# Changing a nanobody against a bacterial DUF5615 domain-containing protein

Target, a bacterial DUF5615 domain-containing protein: MKILLDECIDRRLAGEIAGHDVKTVEDMRWKGVRNGRLLSLCEKEFDVFITVDQNLPHQQNLAALNIAVLILAAPTNKLSDLKRLVPMILAELPIAKRGRATTIKYP

Starting nanobody, numbered sequentially along the chain: QLQLVESGGGLVQAGGSLRLSCTASGSARYMGWFRQGPGKEREFVAVIHVKIDITYYVDSVKGRFTISRDNAKNTLYLQMNSLKSEDTAVYYCAAFILRYGRLDVYWGKGTRVTVSS

A model of the two together, with the target as the first chain:
């Protein structure tokens, strides 16, 4: 699947998501683009958007977008904490539904 | 509300095998095994999607451990082969339930596995 990592996510997490085409907002040169426009750009080229912004579903009409959203809820945004979510990220990716957000909580 | 009961832990020699079981009182989106070794944080071991047979393993157990489910008994298994001393830990059953767009985790009490060299 084609996956976009939000700019607040440590880019090294991309290497942990094996078996997928993972890009960062910086790789796309979309740094600083606000969420509404970012999602519009993202849905044209990507299947999944991964973010740590738990407010995104309250701020955006995701049901109108052709993109699946995964929200990472770890204790910190350090790579060591985010890496612990990778098994659940990989399990959710094949069944992630466009127009929905799923929050993956730190176990 | 959800109840998870692990069993099957014990003392085993290195190279040996054990099968862990976890009986759940309800259903979940994923079920998995985590473990906590002496002086360590709880770490992921394996997860299975309850309906689609998608599995993931931590690298250190690949080829040695097998996660599986018996849907009729609502029971999760972990077959552990070629056990090593570093596998010594309390093993916890986990269930992940999707509610309101959020995967919440529920834990069993754990079952102790000791691998002697």
């Amino acid at each position: 699947m084609k996956i976009l990592l939000d700019e607040c996510i440590d880019r090294r997490l991309a290497g942990e998501i094996a078996g997928h085409d993972v890009k960062t907002v910086e790789d796309m040169r979309w740094k600083g683009v606000r969420n509404g426009r970012l999602l519009s750009l993202c849905e044209k080229e990507f299947d999944v958007f991964i973010t740590v912004d738990q407010n995104l579903p309250h701020q955006q009409n995701l049901a109108a977008l052709n993109i699946a959203v995964l929200i990472l809820a770890a204790p910190t945004n350090k790579l060591s904490d985010l890496k612990r979510l990778v098994p659940m990220i990989l399990a959710e990716l094949p069944i992630a539904k466009r127009g929905r957000a799923t929050t993956i909580k730190y176990p | 509300q959800l109840q998870l009961v692990e069993s099957g832990g014990g003392l085993v020699q290195a190279g040996g095998s054990l099968r862990l079981s976890c009986t759940a009182s309800g259903s979940a989106r994923y079920m998995g095994w985590f473990r906590q070794g002496p002086g360590k944080e709880r770490e992921f071991v394996a997860v299975i999607h309850v309906k689609i047979d998608i599995t993931y393993y931590v690298d250190s157990v690949k080829g040695r451990f097998t996660i599986s489910r018996d849907n009729a008994k609502n029971t999760l298994y972990l077959q552990m082969n070629s056990l090593k001393s570093e596998d010594t830990a309390v093993y916890y059953c986990a269930a992940f339930i999707l509610r309101y767009g959020r995967l919440d985790v529920y834990w069993g009490k754990g079952t102790r596995v000791t691998v002697s060299s």

All structures and binding effects here are predicted by computer, not measured in a laboratory.

## Variant 1

With p.Arg102Asn/p.Asp104Trp/p.Val105Ile installed, the nanobody is predicted to be far inferior to the starting template. Asn102 only grazes target Thr103, where arginine was packed, and Trp104 finds no lasting partner. Ile105 still meets target Pro107, but binder Trp107 loses it, and binder Tyr30 loses its hydrogen bonds to the target backbone.

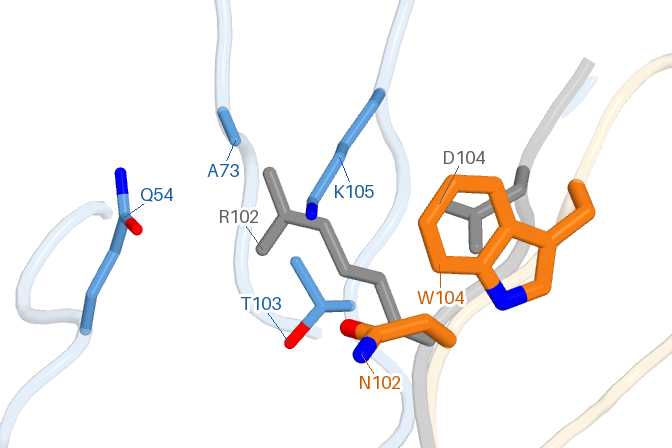
The changes p.Arg102Asn/p.Asp104Trp, with old side chains gray, new ones orange and target residues, including Thr103 and Lys105, blue. The close-ups each come from a single predicted structure, whose polar contacts are dashed; the text follows the consensus of the predictions, so the two can differ.

## Variant 2

All told, p.Ile52Thr/p.Arg102Glu/p.Val105Thr is expected to bind more strongly, and it becomes the template. Arg102 holds a positive charge near target Lys105, whereas Glu102 forms a salt bridge with that lysine and still rests against target Thr103. Neither threonine makes much contact, so turning repulsion into attraction is a plausible explanation, though it is not tested alone.

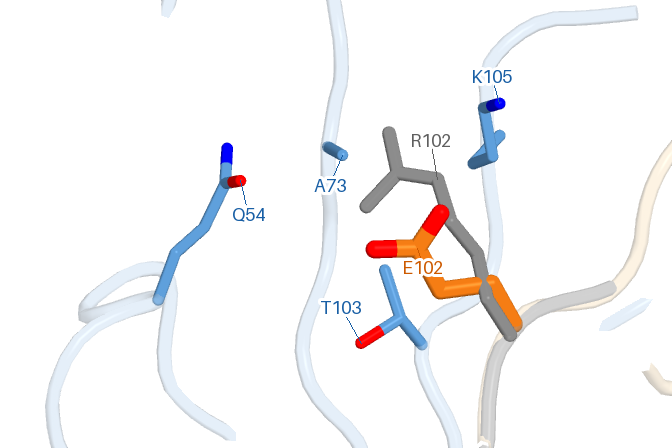
The change p.Arg102Glu beside target Thr103 and Lys105.

## Variant 3

Modelling p.Tyr30Ile/p.Glu102Thr/p.Asp104Phe suggests poorer binding. Ile30 keeps contact with target Ala91 but lacks tyrosine's hydrogen bonds and its reach to target Met88. In the template, binder Glu102 and Asp104 both form salt bridges with target Lys105, which their neutral replacements cannot do.

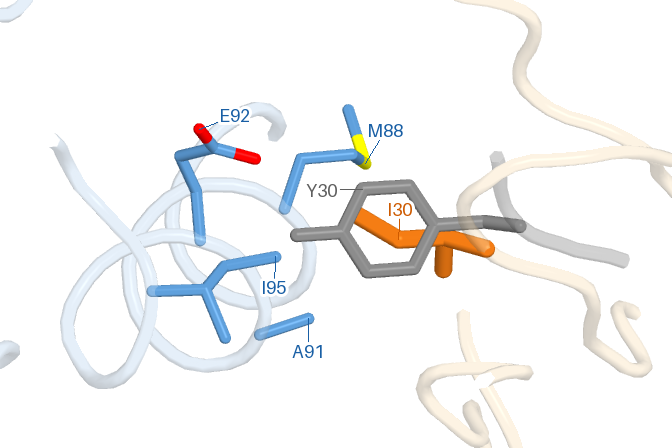
The change p.Tyr30Ile with target Met88, Ala91 and Glu92.

## Variant 4

With p.Tyr30Ser/p.Ile54Thr/p.Phe96Arg in place, predicted binding is far weaker. No reliable complex emerges, so the new contacts are unknown. In the template, Phe96 lies against target Met88, and a charged arginine may suit that greasy spot poorly.

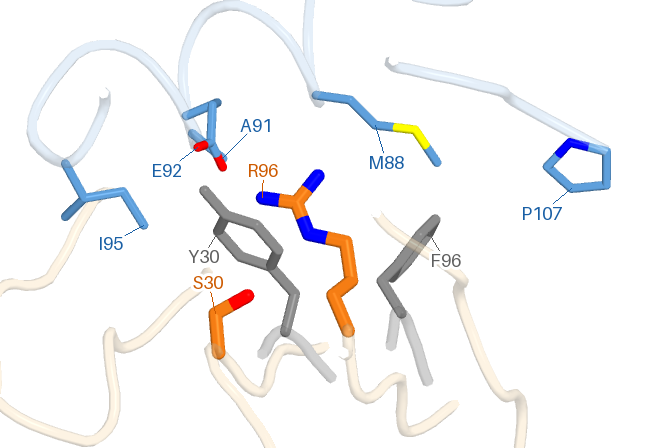
The changes p.Tyr30Ser/p.Phe96Arg with target Met88, Ala91 and Glu92.

## Variant 5

Overall, p.Tyr56Phe/p.Gly101Ser/p.Leu103Asn is computed to bind far more weakly, and its placement is uncertain. The template's Gly101 and Leu103 pair backbone to backbone with Thr103 on a target strand. Replacing them might disturb this pairing, since glycine allows unusual backbone angles and asparagine is a poor strand former.

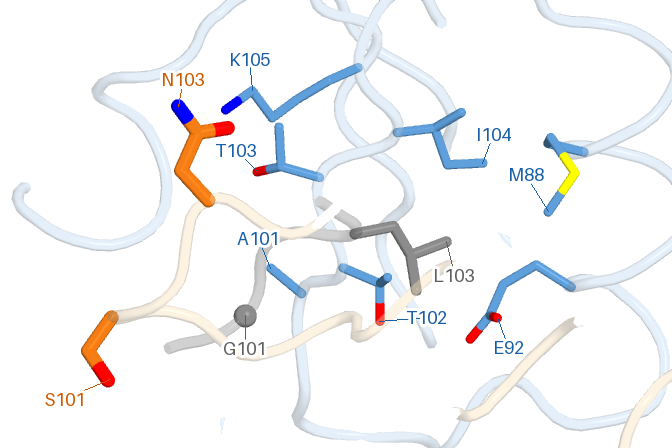
The changes p.Gly101Ser/p.Leu103Asn, laid onto the template's pose, near target Thr102 and Thr103.

## Variant 6

The prediction for p.Arg29Lys/p.Ile54Lys/p.Leu103Ile points to much poorer binding. In the template, these positions supply a salt bridge to target Glu92, packing against target Pro94 and strand pairing, respectively. Two changes look conservative, but without a trustworthy structure the cause stays open.

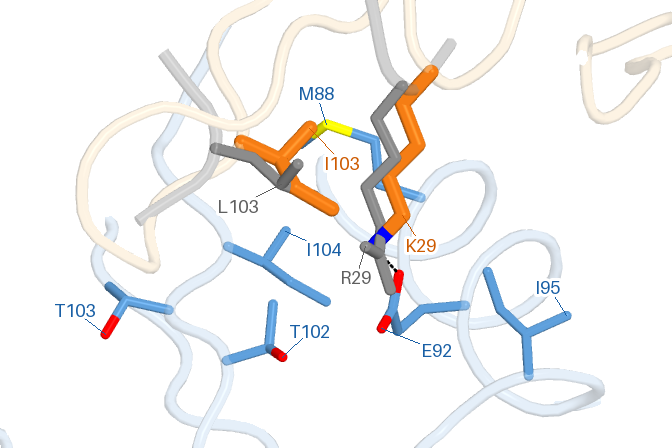
The changes p.Arg29Lys/p.Leu103Ile with target Glu92 and Thr103.

## Variant 7

Carrying p.Tyr30Ser/p.Ile54Thr/p.Ile97Val, the nanobody is expected to be a far worse binder. Ser30 gives up tyrosine's hydrogen bonds to the target helix, Thr54 only brushes target Pro94, and position 97 has no stable contact either way. Binder Glu41 also loses its salt bridge to target Arg84, and new packing elsewhere apparently fails to compensate.

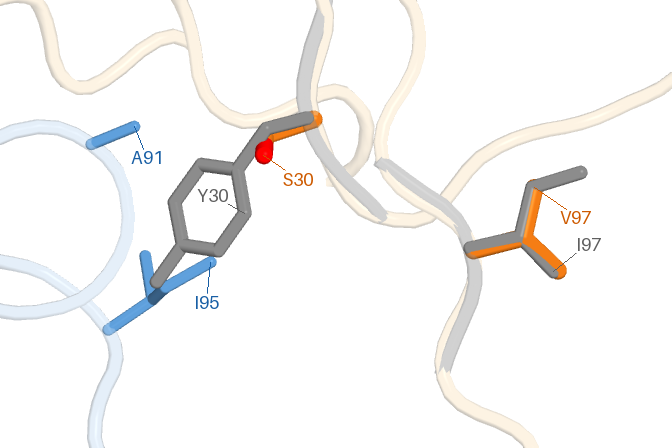
The changes p.Tyr30Ser/p.Ile97Val near target Ala91 and Ile95, with the old binder laid onto the new pose.

## Variant 8

Taken together, p.Tyr30Ser/p.Asp53Gly/p.Phe96Arg weakens predicted binding greatly and yields no dependable arrangement. Asp53 has no firm contact to lose. As in variant 4, both aromatic rings that cover target Met88 are gone, which may explain the similar result.

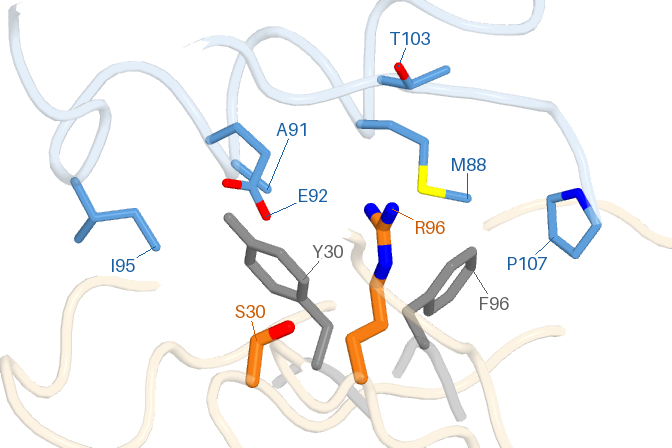
The changes p.Tyr30Ser/p.Phe96Arg with target Met88, Glu92 and Pro107.

## Variant 9

Modelling p.Tyr56Phe/p.Leu103His/p.Asp104Ile suggests much poorer binding. Phe56 still sits against target Leu90. His103 keeps the backbone pairing but trades packing against target Thr102 for a hydrogen bond to target Glu92, while Ile104 drops the salt bridge to target Lys105. The new bond seems not to cover the losses.

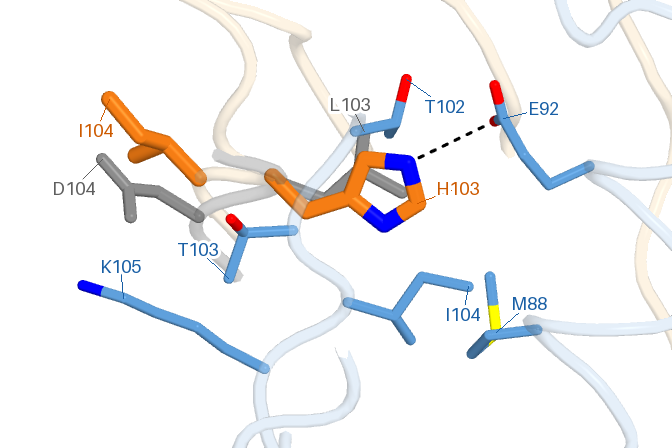
The changes p.Leu103His/p.Asp104Ile near target Glu92, Thr103 and Lys105.

## Variant 10

With p.Glu102Trp/p.Leu103Gln/p.Thr105His installed, the binder is predicted to be far inferior. Trp102 reaches target Gln54 and Ala73, Gln103 meets target Ile104, and His105 leans on target Pro107. However, the salt bridge from position 102 and binder Tyr30's hydrogen bonds disappear, perhaps outweighing the added packing.

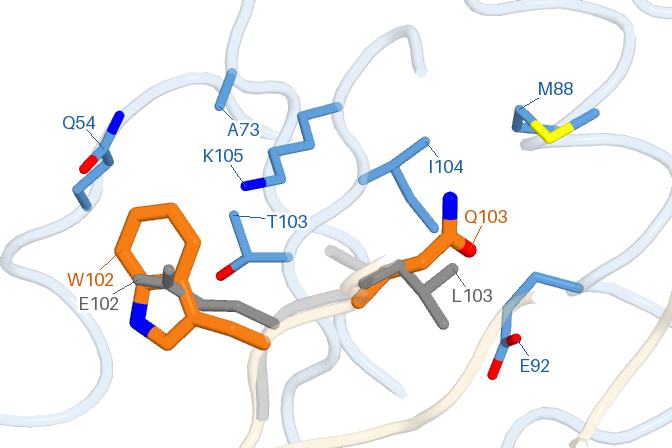
The changes p.Glu102Trp/p.Leu103Gln with target Gln54, Ala73, Thr103 and Ile104.

## Variant 11

All told, p.Ile54Asn/p.Tyr56Leu/p.Gly101Lys is expected to bind more weakly. Leu56 touches target Pro87 as well as Leu90, and Lys101 retains the backbone pairing. Asn54 lets go of target Pro94 and binder Val47 leaves target Met88, so lost nonpolar contact may contribute.

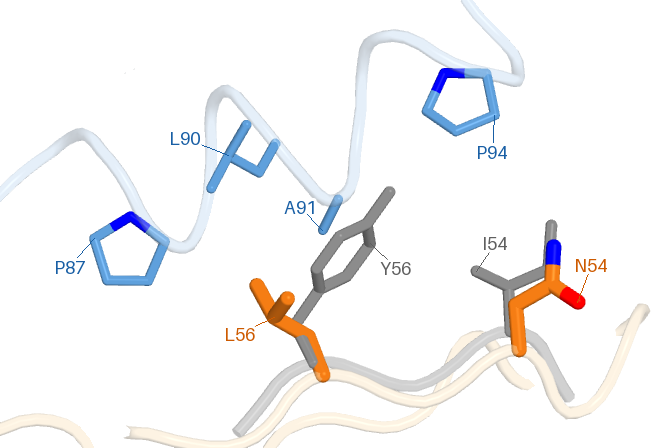
The changes p.Ile54Asn/p.Tyr56Leu near target Pro87, Leu90 and Pro94.

## Variant 12

The calculation for p.Tyr56Arg/p.Gly101Leu/p.Glu102Arg indicates much poorer binding, with no convincing fit. Judging from the template, Arg56 would bring charge to hydrophobic target Leu90, and Arg102 would restore the repulsion with target Lys105.

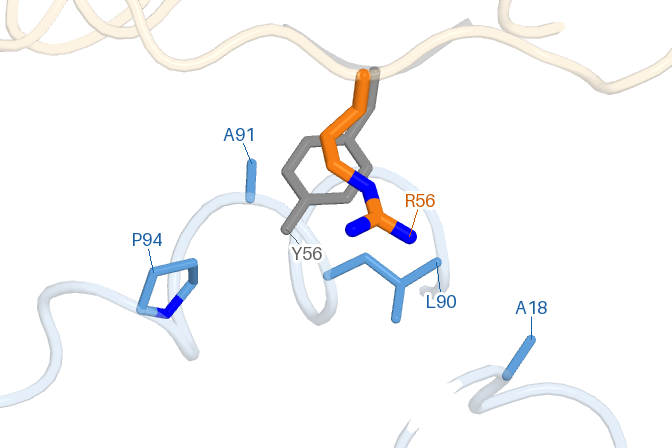
The change p.Tyr56Arg with target Leu90, Ala91 and Pro94.

## Variant 13

With p.His49Val/p.Ile54Thr/p.Asp104Tyr installed, the nanobody is predicted to be a superior binder, and it becomes the template. Val49 contacts both target Ala91 and Ile95, where histidine meets only the latter, and binder Arg29 and Tyr30 also settle against that isoleucine. This nonpolar packing may outweigh position 54's lost contact with target Pro94 and position 104's lost salt bridge.

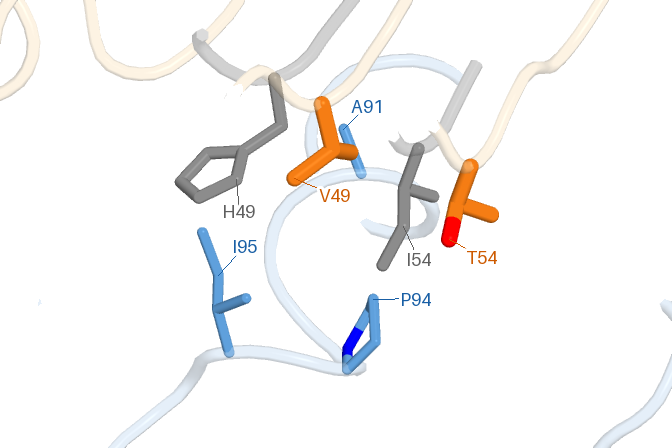
The changes p.His49Val/p.Ile54Thr near target Ala91, Pro94 and Ile95.

## Variant 14

Overall, p.Thr52Phe/p.Gly101Leu/p.Leu103Tyr is computed to bind far more weakly, and it cannot be placed reliably. Every change adds bulk. The template's Leu103 already fits against target Thr102 and Ile104, so crowding along that strand is one possible cause.

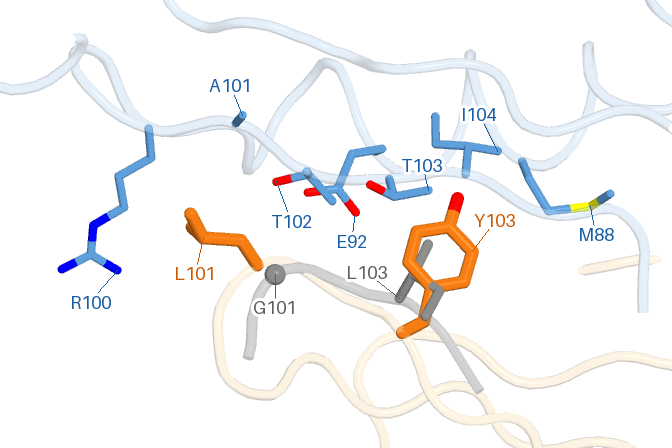
The changes p.Gly101Leu/p.Leu103Tyr with target Thr102, Thr103 and Ile104.

## Variant 15

Modelling p.Tyr56Pro/p.Phe96Tyr/p.Gly101Asn suggests much poorer binding. Tyr96 and Asn101 preserve their predecessors' contacts. Pro56 gains target Pro87 but loses target Ala91 and the hydrogen bond to target Leu90's backbone. Proline might also distort the binder's own strand.

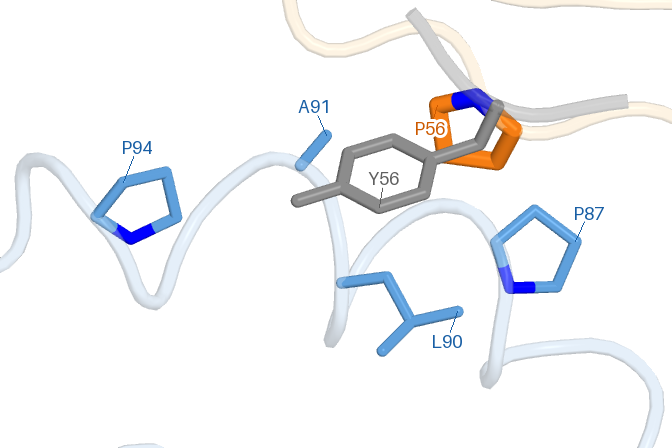
The change p.Tyr56Pro near target Pro87, Leu90 and Ala91.

## Variant 16

With p.Val49Thr/p.Phe96Tyr/p.Gly101Ser in place, the binder is expected to be inferior. Thr49 and Ser101 add hydrogen bonds to the backbone of target Ala91 and Ala101, respectively, and Tyr96 stays on target Met88. Binder Tyr30 loses its bond to target Glu92. Stripping water from the new hydroxyls may cost more than their bonds return.

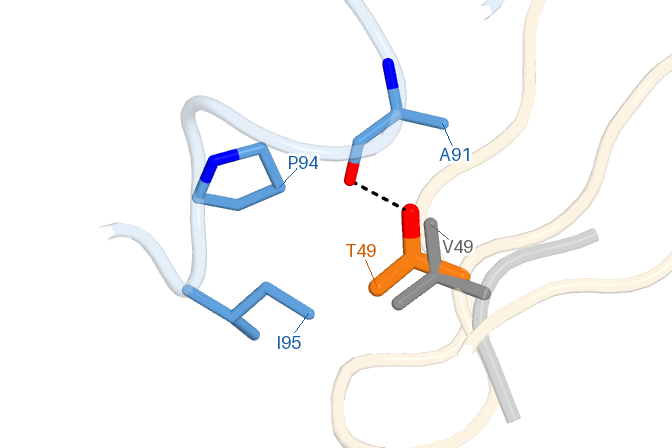
The change p.Val49Thr beside target Ala91 and Ile95.

## Variant 17

Altogether, p.Arg29Glu/p.Phe96Glu/p.Tyr104Ile is predicted to bind far more weakly, and no credible complex forms. In the template's geometry, Glu29 would face the like charge of target Glu92, and Glu96 would press a carboxylate against target Met88.

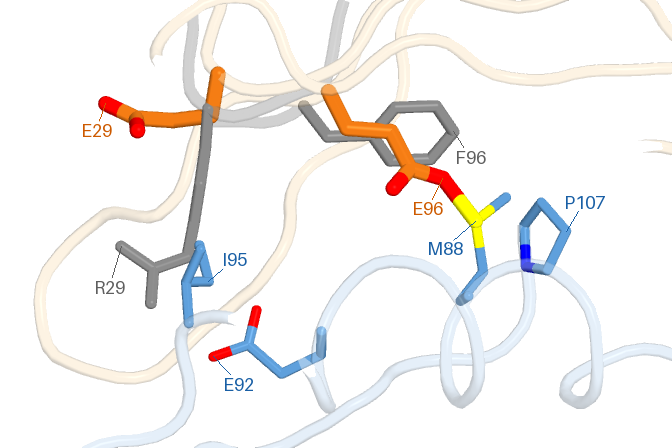
The changes p.Arg29Glu/p.Phe96Glu with target Met88 and Glu92.

## Variant 18

Modelling p.Tyr30Ser/p.Asp53Gly/p.Arg99Ile suggests better binding, and the changes are kept. Ser30 barely reaches target Ala91, positions 53 and 99 have no lasting contact before or after, and binder Glu102 loses its salt bridge. Binder Arg29 and Leu103 now pack against target Glu92, which tyrosine has vacated, and binder Phe34 meets target Pro87. These contacts do not clearly explain the gain.

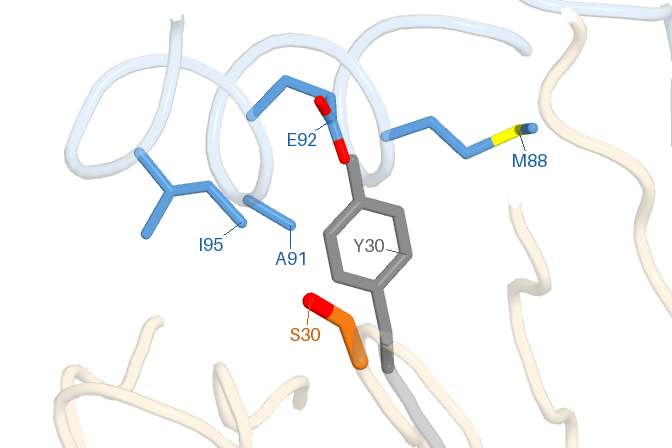
The change p.Tyr30Ser near target Ala91, Glu92 and Ile95.

## What this target wants

Variant 18, which also carries the changes from variants 2 and 13, is the best design and is predicted to bind far better than the start, in a confidently modelled complex.

Its sequence: QLQLVESGGGLVQAGGSLRLSCTASGSARSMGWFRQGPGKEREFVAVIVVKTGTTYYVDSVKGRFTISRDNAKNTLYLQMNSLKSEDTAVYYCAAFILIYGELYTYWGKGTRVTVSS

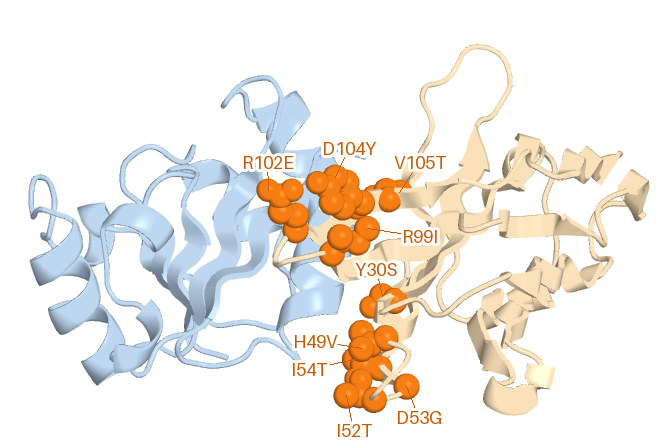
The whole final complex, with the target pale blue, the binder pale orange and side chains that differ from the start as orange spheres.

Along the target helix and the following loop, the predictions favor nonpolar and aromatic side chains: binder Phe34 and Phe44 on target Pro87, Phe96 on target Met88, Tyr56 on target Leu90, and a compact Val49 on target Ala91 and Ile95. Salt bridges flank this patch, from binder Arg29 to target Glu92 and from binder Glu41 to target Arg84.

Along the target strand, they favor binder Gly101 and Leu103 for backbone pairing, and glutamate over arginine at binder position 102 near target Lys105, although that salt bridge need not persist. Binder Tyr30 depends on context, since serine appears there in three much weaker variants and in the best one.

The predictions argue against charge at binder positions 56 and 96, acid at 29, and replacing Gly101 or Leu103. Because the changes always come in groups, each of these preferences remains an inference.